Antibody substitutions against a Morganella DeoR family regulator

A lone tyrosine stands on the first helix of our target, a DeoR family transcriptional regulator from Morganella, of which this sequence may be a single domain. The binder is an antibody Fv, with each chain numbered sequentially rather than by an antibody scheme. Nothing here is measured: every structure and every effect on binding is a prediction.

Target: MNPIKRKEYILDLLNQQGEVSVQDLADTLNVTSETIRRDLSILEKEGEIIKIHGGAKKKKRERKSDVEVKSVRSGVENG

Starting Fv: VH: QVQLQESGPGLVKPSETLSLTCTVSGGSINNLYYQWTWIRQSPGKGLEWIGHILYRVGAIYNPSLKSRLTISIDTSKTQFSLKLSSVTAADTAIYYCVRKDGKEHTEIWGQGTMVTVSS VL: DIQMTQSPSSLSASVGDRVTITCQASQDGDITSNWYQQKPGKAPKLLIYDTTSLQTGVPSRFSGSGSGTDFTFTISSLQPEDIATYFCQHLYDGMMAFGGGTKVEIK

This is the structural model for those sequences.
């Protein structure tokens, strides 16, 4: 698998799982942990992911500022 | 519990296409951590990786077989398959299907099916 | 393509002996190794993954080591139930390759 397709697969896993580990990716993709660490460094430099200890997590999406929604517990008895 | 079972003809004539199906029971096939793998074993060559498929990415093939080989996945039937064209006696082997789980670092092997290439 | 040379092809040892099997790649690359045990009539069983990691339920007498082109599998004290054929598997560039196997027998 070429490095471009490998990095796309890492992003697919992150989109599905929210977080990935270096060892899990290495075993899934039949490469060394060193190869995965290099891929993650490239993806972080490109702004695609956030590196964490032993892996990566999905980059947070910008959210619109929500109008504050007041959550009120008004004495409703729930049986 | 997940089980893998190979199925297909045990005897194939030279120059024809070997076609095998692996049926996956007790689990899903669309997990991105799973490699769906074909491996064969013969007295002369021992264990040989044929290829594998990763869901949504496609197949990766042993370069020595690539020109004759197609691996595919059918998510609706929870199956993946092997087609190897233009077979010769050298393709006689026990064929295994294997799920490799990169998250749990475990493997599930089918029992294997003997395929003989003979006139 | 990377060729794998596994040595020895067979060995005979006494119960309690240390057994060492080696696997060498024909060229360097980003390579990691797995090790499998196969008993007659059975599918191979994964013992060691990622060069050094023991699979769940595998006795601690089994170990793996190595880097670059040279990888080693060791049984620290051979037991009668360890009679089997052992295979290395190299993982590289999204692919894999198996060594030729080592048949281990008890004297």
């Amino acid at each position: 698998m070429n490095p471009i397709k490998r990095k796309e697969y890492i992003l697919d896993l992150l989109n599905q799982q929210g977080e990935v580990s270096v060892q899990d990716l290495a075993d899934t993709l039949n490469v060394t942990s060193e190869t995965i660490r290099r891929d993650l460094s490239i993806l972080e430099k490109e702004g695609e992911i956030i590196k964490i200890h032993g892996g990566a997590k999905k980059k947070k999406r910008e959210r619109k500022s929500d109008v504050e929604v007041k959550s009120v517990r008004s004495g409703v008895e729930n049986g | 519990q997940v089980q893998l079972q190979e199925s297909g003809p045990g005897l194939v004539k030279p120059s024809e296409t070997l076609s095998l199906t692996c049926t996956v029971s007790g689990g899903s096939i669309n997990n991105l951590y799973y490699q769906w793998t074909w491996i064969r074993q013969s007295p002369g060559k021992g264990l040989e990786w044929i290829g594998h498929i990763l869901y949504r990415v496609g197949a990766i093939y042993n370069p020595s077989l690539k020109s004759r080989l197609t691996i595919s996945i059918d998510t609706s039937k929870t199956q993946f398959s092997l087609k190897l064209s233009s077979v010769t006696a050298a393709d006689t082997a026990i064929y295994y299907c294997v799920r490799k789980d990169g998250k749990e670092h475990t493997e599930i092997w089918g029992q294997g099916t003997m395929v003989t290439v003979s006139s | 393509d990377i060729q794998m040379t596994q040595s020895p092809s067979s060995l005979s040892a006494s119960v309690g002996d240390r057994v060492t099997i080696t696997c060498q790649a024909s060229q360097d690359g980003d390579i990691t190794s797995n090790w499998y045990q196969q008993k007659p009539g059975k599918a191979p069983k994964l013992l060691i993954y990622d060069t050094t990691s023991l699979q769940t339920g595998v006795p601690s007498r089994f170990s793996g080591s190595g880097s670059g082109t040279d990888f080693t599998f060791t049984i620290s004290s051979l037991q009668p139930e360890d009679i089997a054929t052992y295979f290395c598997q190299h993982l590289y560039d999204g692919m894999m390759a198996f060594g030729g196997g080592t048949k281990v027998e008890i004297k």

The tyrosine is target Y9, and at the start heavy-chain L32, L54 and V57 all lie against it. Heavy-chain CDR-H3 faces the acidic target residues D24 and D27, while both antibody chains meet the target loop at N30. Each step is compared with the parent, the best design up to that point.

Step 1 combines heavy-chain V57W and H105R, and the modelled interaction gets stronger. In CDR-H2, valine reaches only target Y9, whereas tryptophan spreads over M1, K5, R6, Y9 and L29. In CDR-H3, arginine turns the histidine's hydrogen bonds with target D24 and D27 into salt bridges. Broader packing and complementary charge are both plausible causes, and we cannot separate them. Both substitutions enter the parent.

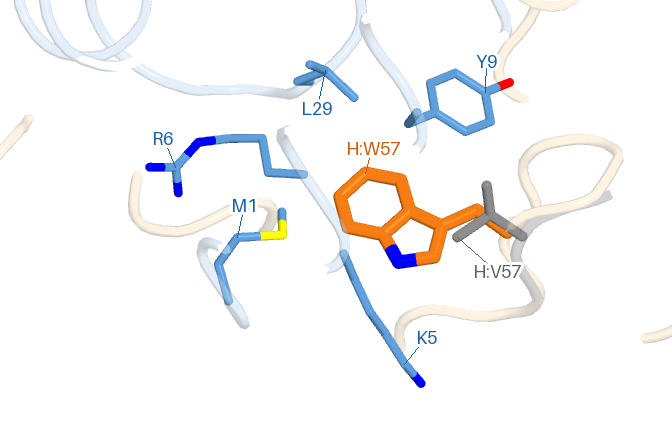
Heavy-chain V57W beside target M1, K5, R6, Y9 and L29, with the old side chain gray, the new one orange and target residues blue. Each close-up shows one of several predicted models, with close polar atoms joined by dashes; the text follows the consensus of the predictions, so the two can differ.

Step 2, heavy-chain N31S in CDR-H1, leaves predicted binding about the same. The asparagine only grazes target Q16 and Q17, and serine makes no lasting contact, so there seems little to lose. The parent keeps asparagine.

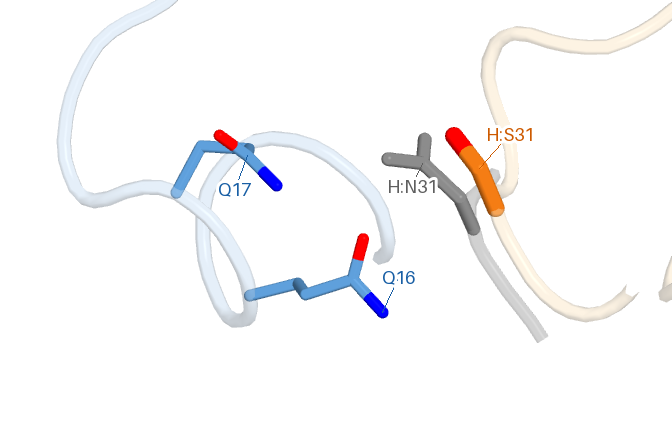
Heavy-chain N31S near target Q16 and Q17.

In step 3, light-chain Y92H makes no appreciable difference to the modelled interaction. Either ring in this CDR-L3 position merely brushes target N30, which suggests a peripheral role. The substitution is not retained.

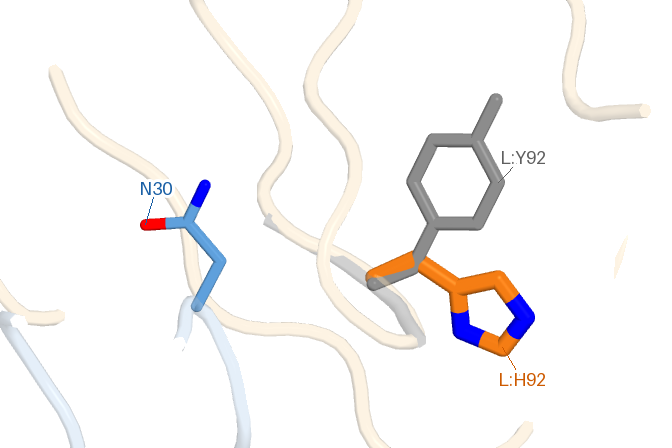
Light-chain Y92H near target N30.

Step 4 pairs heavy-chain L32T with L54V and is predicted to weaken binding greatly. Leucine 32, in CDR-H1, lies across target Y9, D12, L13 and Q16. Threonine still allows hydrogen bonds to Y9 and Q16 but loses that packing, and valine 54, in CDR-H2, hardly reaches Y9. Both shorter side chains withdraw from the same helix, and either could be responsible. Both leucines stay.

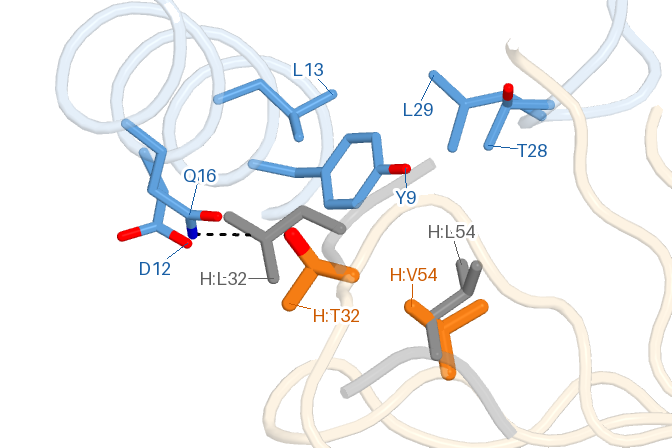
Heavy-chain L32T and L54V with target Y9, D12, L13, Q16, T28 and L29.

With heavy-chain K103H in step 5, the modelled interaction gets stronger. The CDR-H3 lysine forms a salt bridge with target D24; histidine offers a hydrogen bond instead and still packs there. The contacts do not readily explain the gain, although a less flexible side chain may cost less to hold in place. H103 joins the parent.

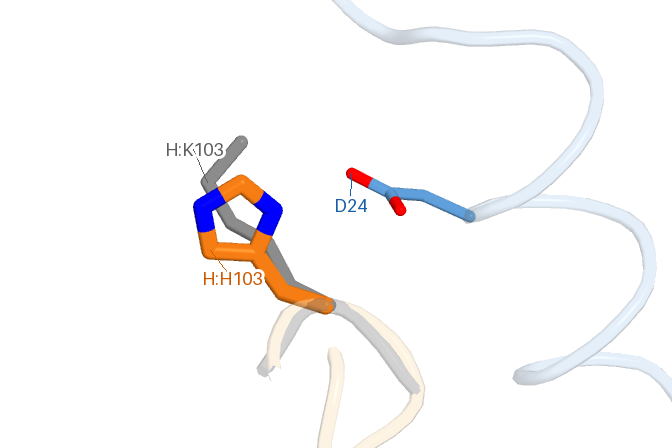
Heavy-chain K103H beside target D24.

Step 6 introduces heavy-chain Y33I, and predicted binding weakens. This CDR-H1 tyrosine bridges two target helices, resting on L13 and Q17 in one and D24 in the other. Isoleucine keeps only the L13 packing, and a new backbone hydrogen bond with target T28 apparently does not compensate. The parent is unchanged.

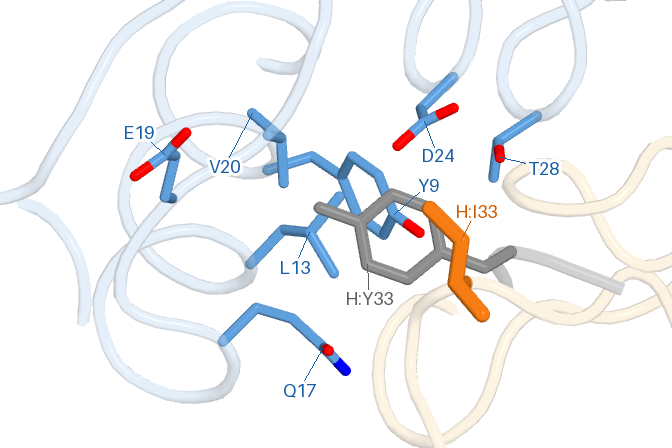
Heavy-chain Y33I with target Y9, L13, Q17, E19, V20, D24 and T28.

Heavy-chain Y33T, step 7, is also predicted to weaken binding. Threonine likewise touches target L13 and misses Q17 and D24. Since a nonpolar and a polar replacement lose the same packing, the reach of the aromatic ring is probably what matters. Tyrosine stays.

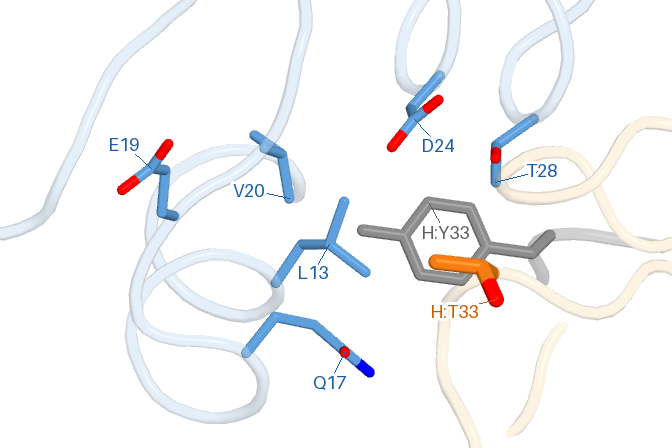
Heavy-chain Y33T with target L13, Q17, E19, V20, D24 and T28.

In step 8, heavy-chain Q35L makes the modelled interaction much weaker. The CDR-H1 glutamine hydrogen-bonds to target N30 and the backbone of T28, where a helix ends. Leucine packs on T28 but its side chain cannot form hydrogen bonds, so it probably leaves polar groups covered and unsatisfied. Light-chain D30 also loses its hold on target T35 and R38. We keep glutamine.

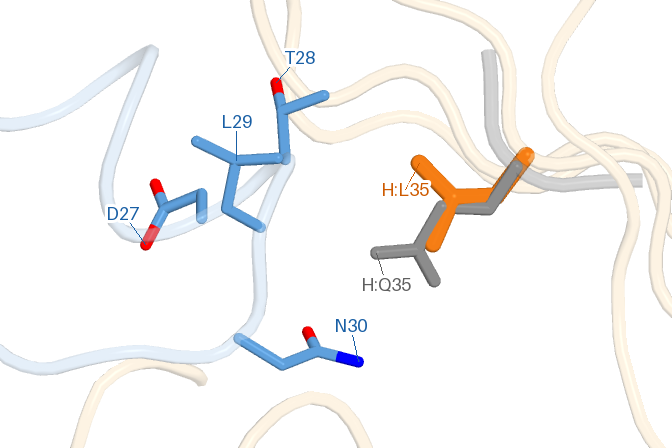
Heavy-chain Q35L with target D27, T28, L29 and N30.

Step 9 is light-chain M96S, with essentially no change in predicted binding. Methionine and serine in this CDR-L3 position both make only glancing contact with target N30, so the difference in size seems to matter little. Methionine remains.

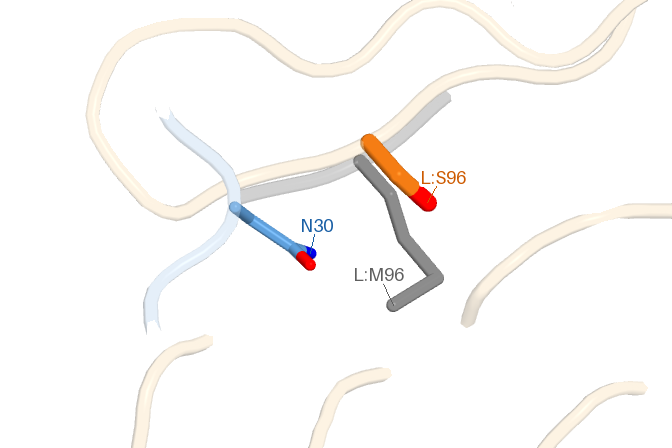
Light-chain M96S near target N30.

Heavy-chain L54Q, in step 10, is predicted to strengthen binding. Leucine simply packs on target Y9. Glutamine preserves that packing and adds hydrogen bonds to Y9 and the backbone of target T28. A tyrosine offers both a ring and a hydroxyl, and a fairly long side chain with an amide tip seems well suited to such a partner. Q54 is carried forward.

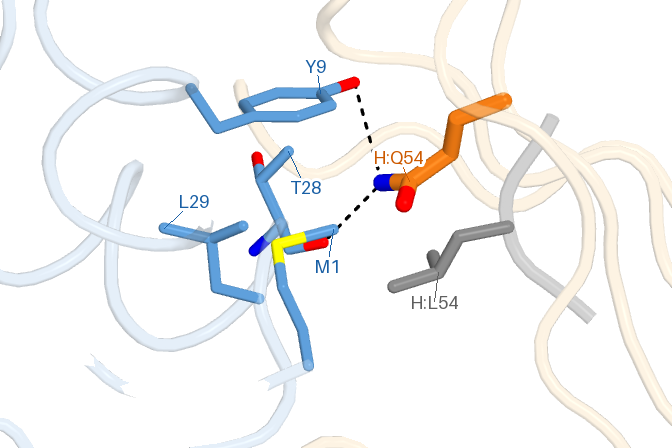
Heavy-chain L54Q with target M1, Y9, T28 and L29.

Step 11 makes heavy-chain G102R, and the modelled interaction gets far weaker. The CDR-H3 glycine skims target D24, D27 and T28. Arginine gains a salt bridge with D27, but the antibody shifts on the target, and heavy-chain Q35 loses its hydrogen bonds to D27, T28 and N30. The likely lesson is that an attractive charge cannot help where a side chain has no room. Glycine is retained.

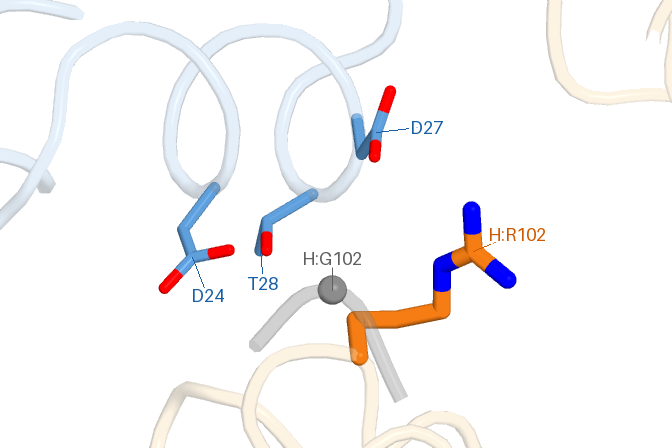
Heavy-chain G102R with target D24, D27 and T28.

Step 12 joins heavy-chain H52D with G102T, and predicted binding weakens sharply. The CDR-H2 histidine lightly touches target N30, while aspartate has no stable contact. Threonine packs on and hydrogen-bonds to target T28, yet the pose moves again, costing the bonds from heavy-chain Q35 to target D27 and N30 and from heavy-chain Q54 to target Y9. This fits crowding at position 102, but the aspartate could equally be responsible. Neither is kept.

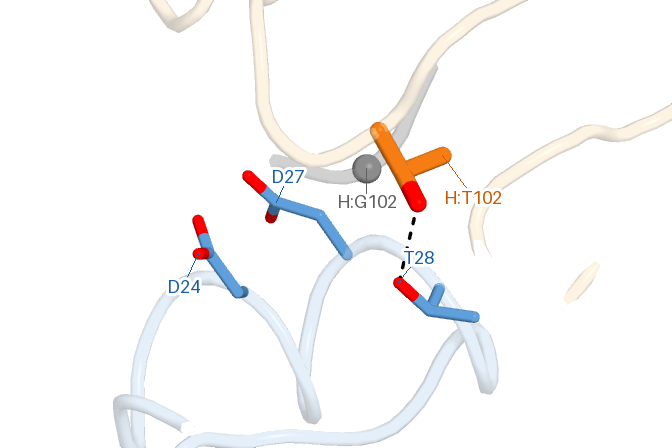
Heavy-chain G102T with target D24, D27 and T28.

Light-chain D93G in step 13 leaves the modelled interaction much as it is. With or without a side chain, this CDR-L3 position only brushes target M1, N30 and V31, so its charge appears to contribute little. The parent keeps aspartate.

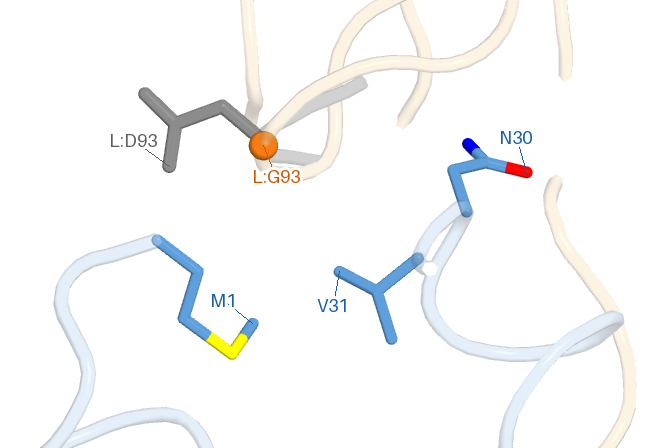
Light-chain D93G near target M1, N30 and V31.

Step 14, heavy-chain L32I, is predicted to weaken binding substantially. Isoleucine still packs on target D12, L13 and Q16, but the packing on Y9 disappears, along with the backbone hydrogen bonds to Y9 and Q16. Heavy-chain Q54 loses its bond to Y9 too. Isoleucine, like the threonine of step 4, branches next to the backbone, so shape seems to count here as well as hydrophobicity. Leucine stays.

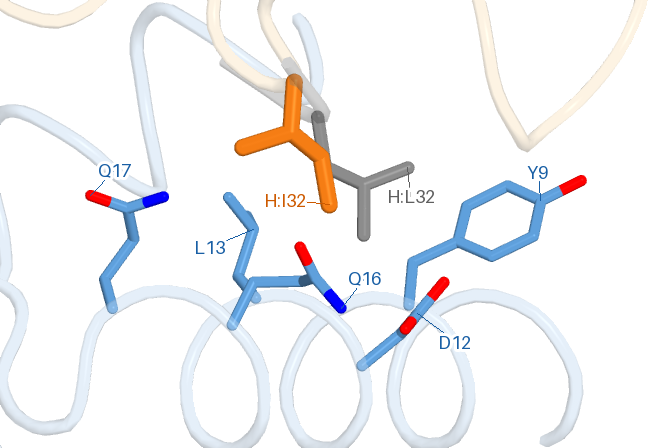
Heavy-chain L32I with target Y9, D12, L13, Q16 and Q17.

With heavy-chain H52A in step 15, the modelled interaction becomes much weaker. Losing a faint touch on target N30 hardly explains this. However, heavy-chain N30, Q35 and Q54 lose hydrogen bonds to target Q16, D27 and Y9 respectively, so the histidine may brace the surrounding loops. Its removal could also account for step 12, leaving the effect of G102T uncertain. Histidine is retained.

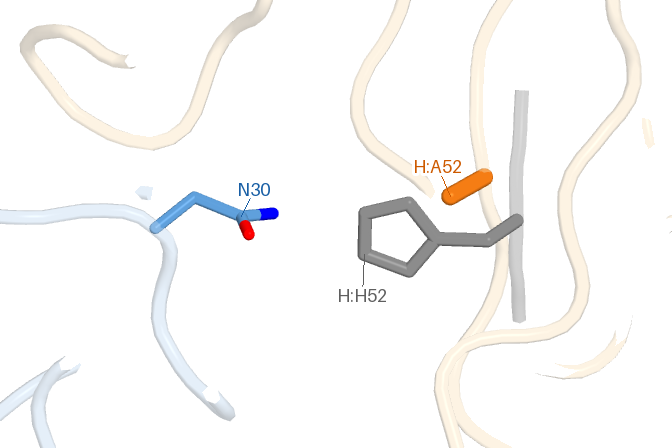
Heavy-chain H52A near target N30.

Step 16 combines heavy-chain L32N and Q54K, and predicted binding is far weaker. The model cannot place this variant reliably, so we have no new contacts to read. The pair removes the leucine lying along the target's first helix and the amide linking target Y9 to T28. Either loss could matter, and both substitutions are discarded.

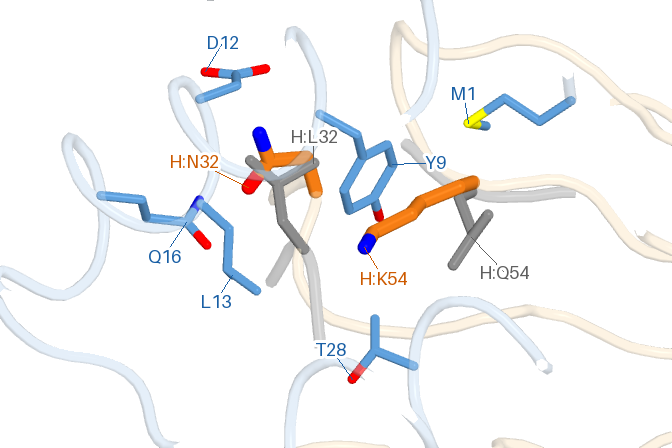
Heavy-chain L32N and Q54K, laid onto the parent's pose, with target M1, Y9, D12, L13, Q16 and T28.

In step 17, heavy-chain Y55V and light-chain G94T together make the modelled interaction far weaker. The CDR-H2 tyrosine has no persistent target contact, and valine only grazes target Y9. In CDR-L3, threonine adds packing on target M1 and keeps the backbone-to-backbone bond with target N30, but loses the glycine's other hydrogen bond to that residue. Heavy-chain W57 also leaves target D12. Either substitution might distort its loop, and neither is carried forward.

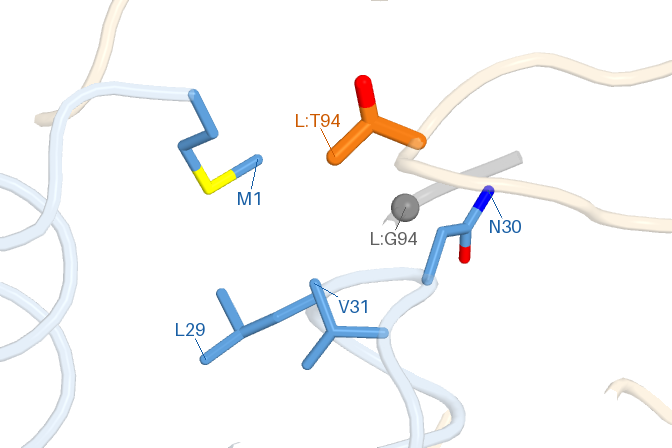
Light-chain G94T with target M1, L29, N30 and V31.

Step 18 pairs heavy-chain R105Y with light-chain Y49F and is predicted to weaken binding severely. No trustworthy pose emerges. In the parent, the arginine forms salt bridges with target D24 and D27, and the framework tyrosine rests on target Q23. Losing the positive charge is a plausible cause, but the missing hydroxyl is not tested separately. The parent stands.

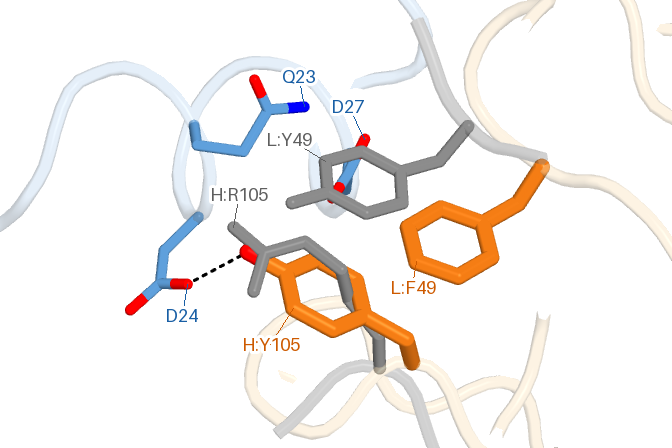
Heavy-chain R105Y and light-chain Y49F with target Q23, D24 and D27.

The best design overall is the one from step 10, carrying heavy-chain L54Q, V57W, K103H and H105R. Its modelled interaction is far stronger than that of the starting Fv, and its interface is predicted with confidence.

Final Fv: VH: QVQLQESGPGLVKPSETLSLTCTVSGGSINNLYYQWTWIRQSPGKGLEWIGHIQYRWGAIYNPSLKSRLTISIDTSKTQFSLKLSSVTAADTAIYYCVRKDGHERTEIWGQGTMVTVSS VL: DIQMTQSPSSLSASVGDRVTITCQASQDGDITSNWYQQKPGKAPKLLIYDTTSLQTGVPSRFSGSGSGTDFTFTISSLQPEDIATYFCQHLYDGMMAFGGGTKVEIK

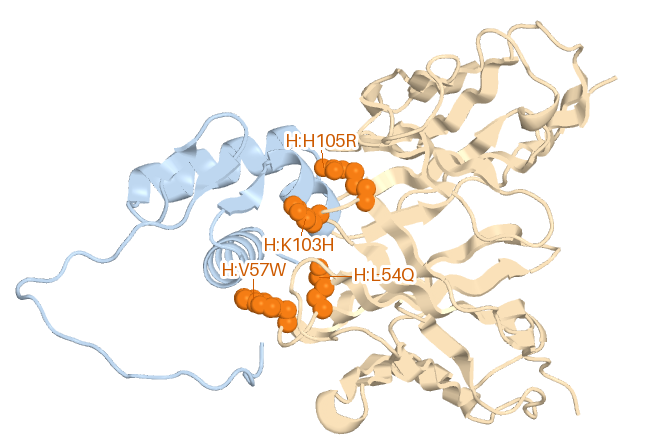
The final complex, with the target pale blue, the binder pale orange and side chains that differ from the start as orange spheres.

What does this target want from a binder? Along its first helix, the predictions favor close-fitting shapes: leucine at heavy-chain 32, a large aromatic at heavy-chain 33 reaching from target L13 and Q17 to D24, and glutamine at heavy-chain 54 linking target Y9 to the T28 backbone. The end of the second helix and target N30 call for hydrogen-bonding partners, supplied by heavy-chain Q35 and the backbone of light-chain G94. At target D24, heavy-chain histidine 103 is preferred to lysine. Heavy-chain W57, which finally lies on target E8, Y9 and D12, and heavy-chain R105, which pairs with target D24 and D27, are favored together, their separate contributions unknown.

The predictions argue against isoleucine at heavy-chain 32, smaller side chains at 33, a nonpolar one at 35 and a bulky one at 102. They also favor keeping heavy-chain H52, despite its scant contact with the target. Heavy-chain 31 and light-chain 92, 93 and 96 tolerate the substitutions tried, with no predicted gain.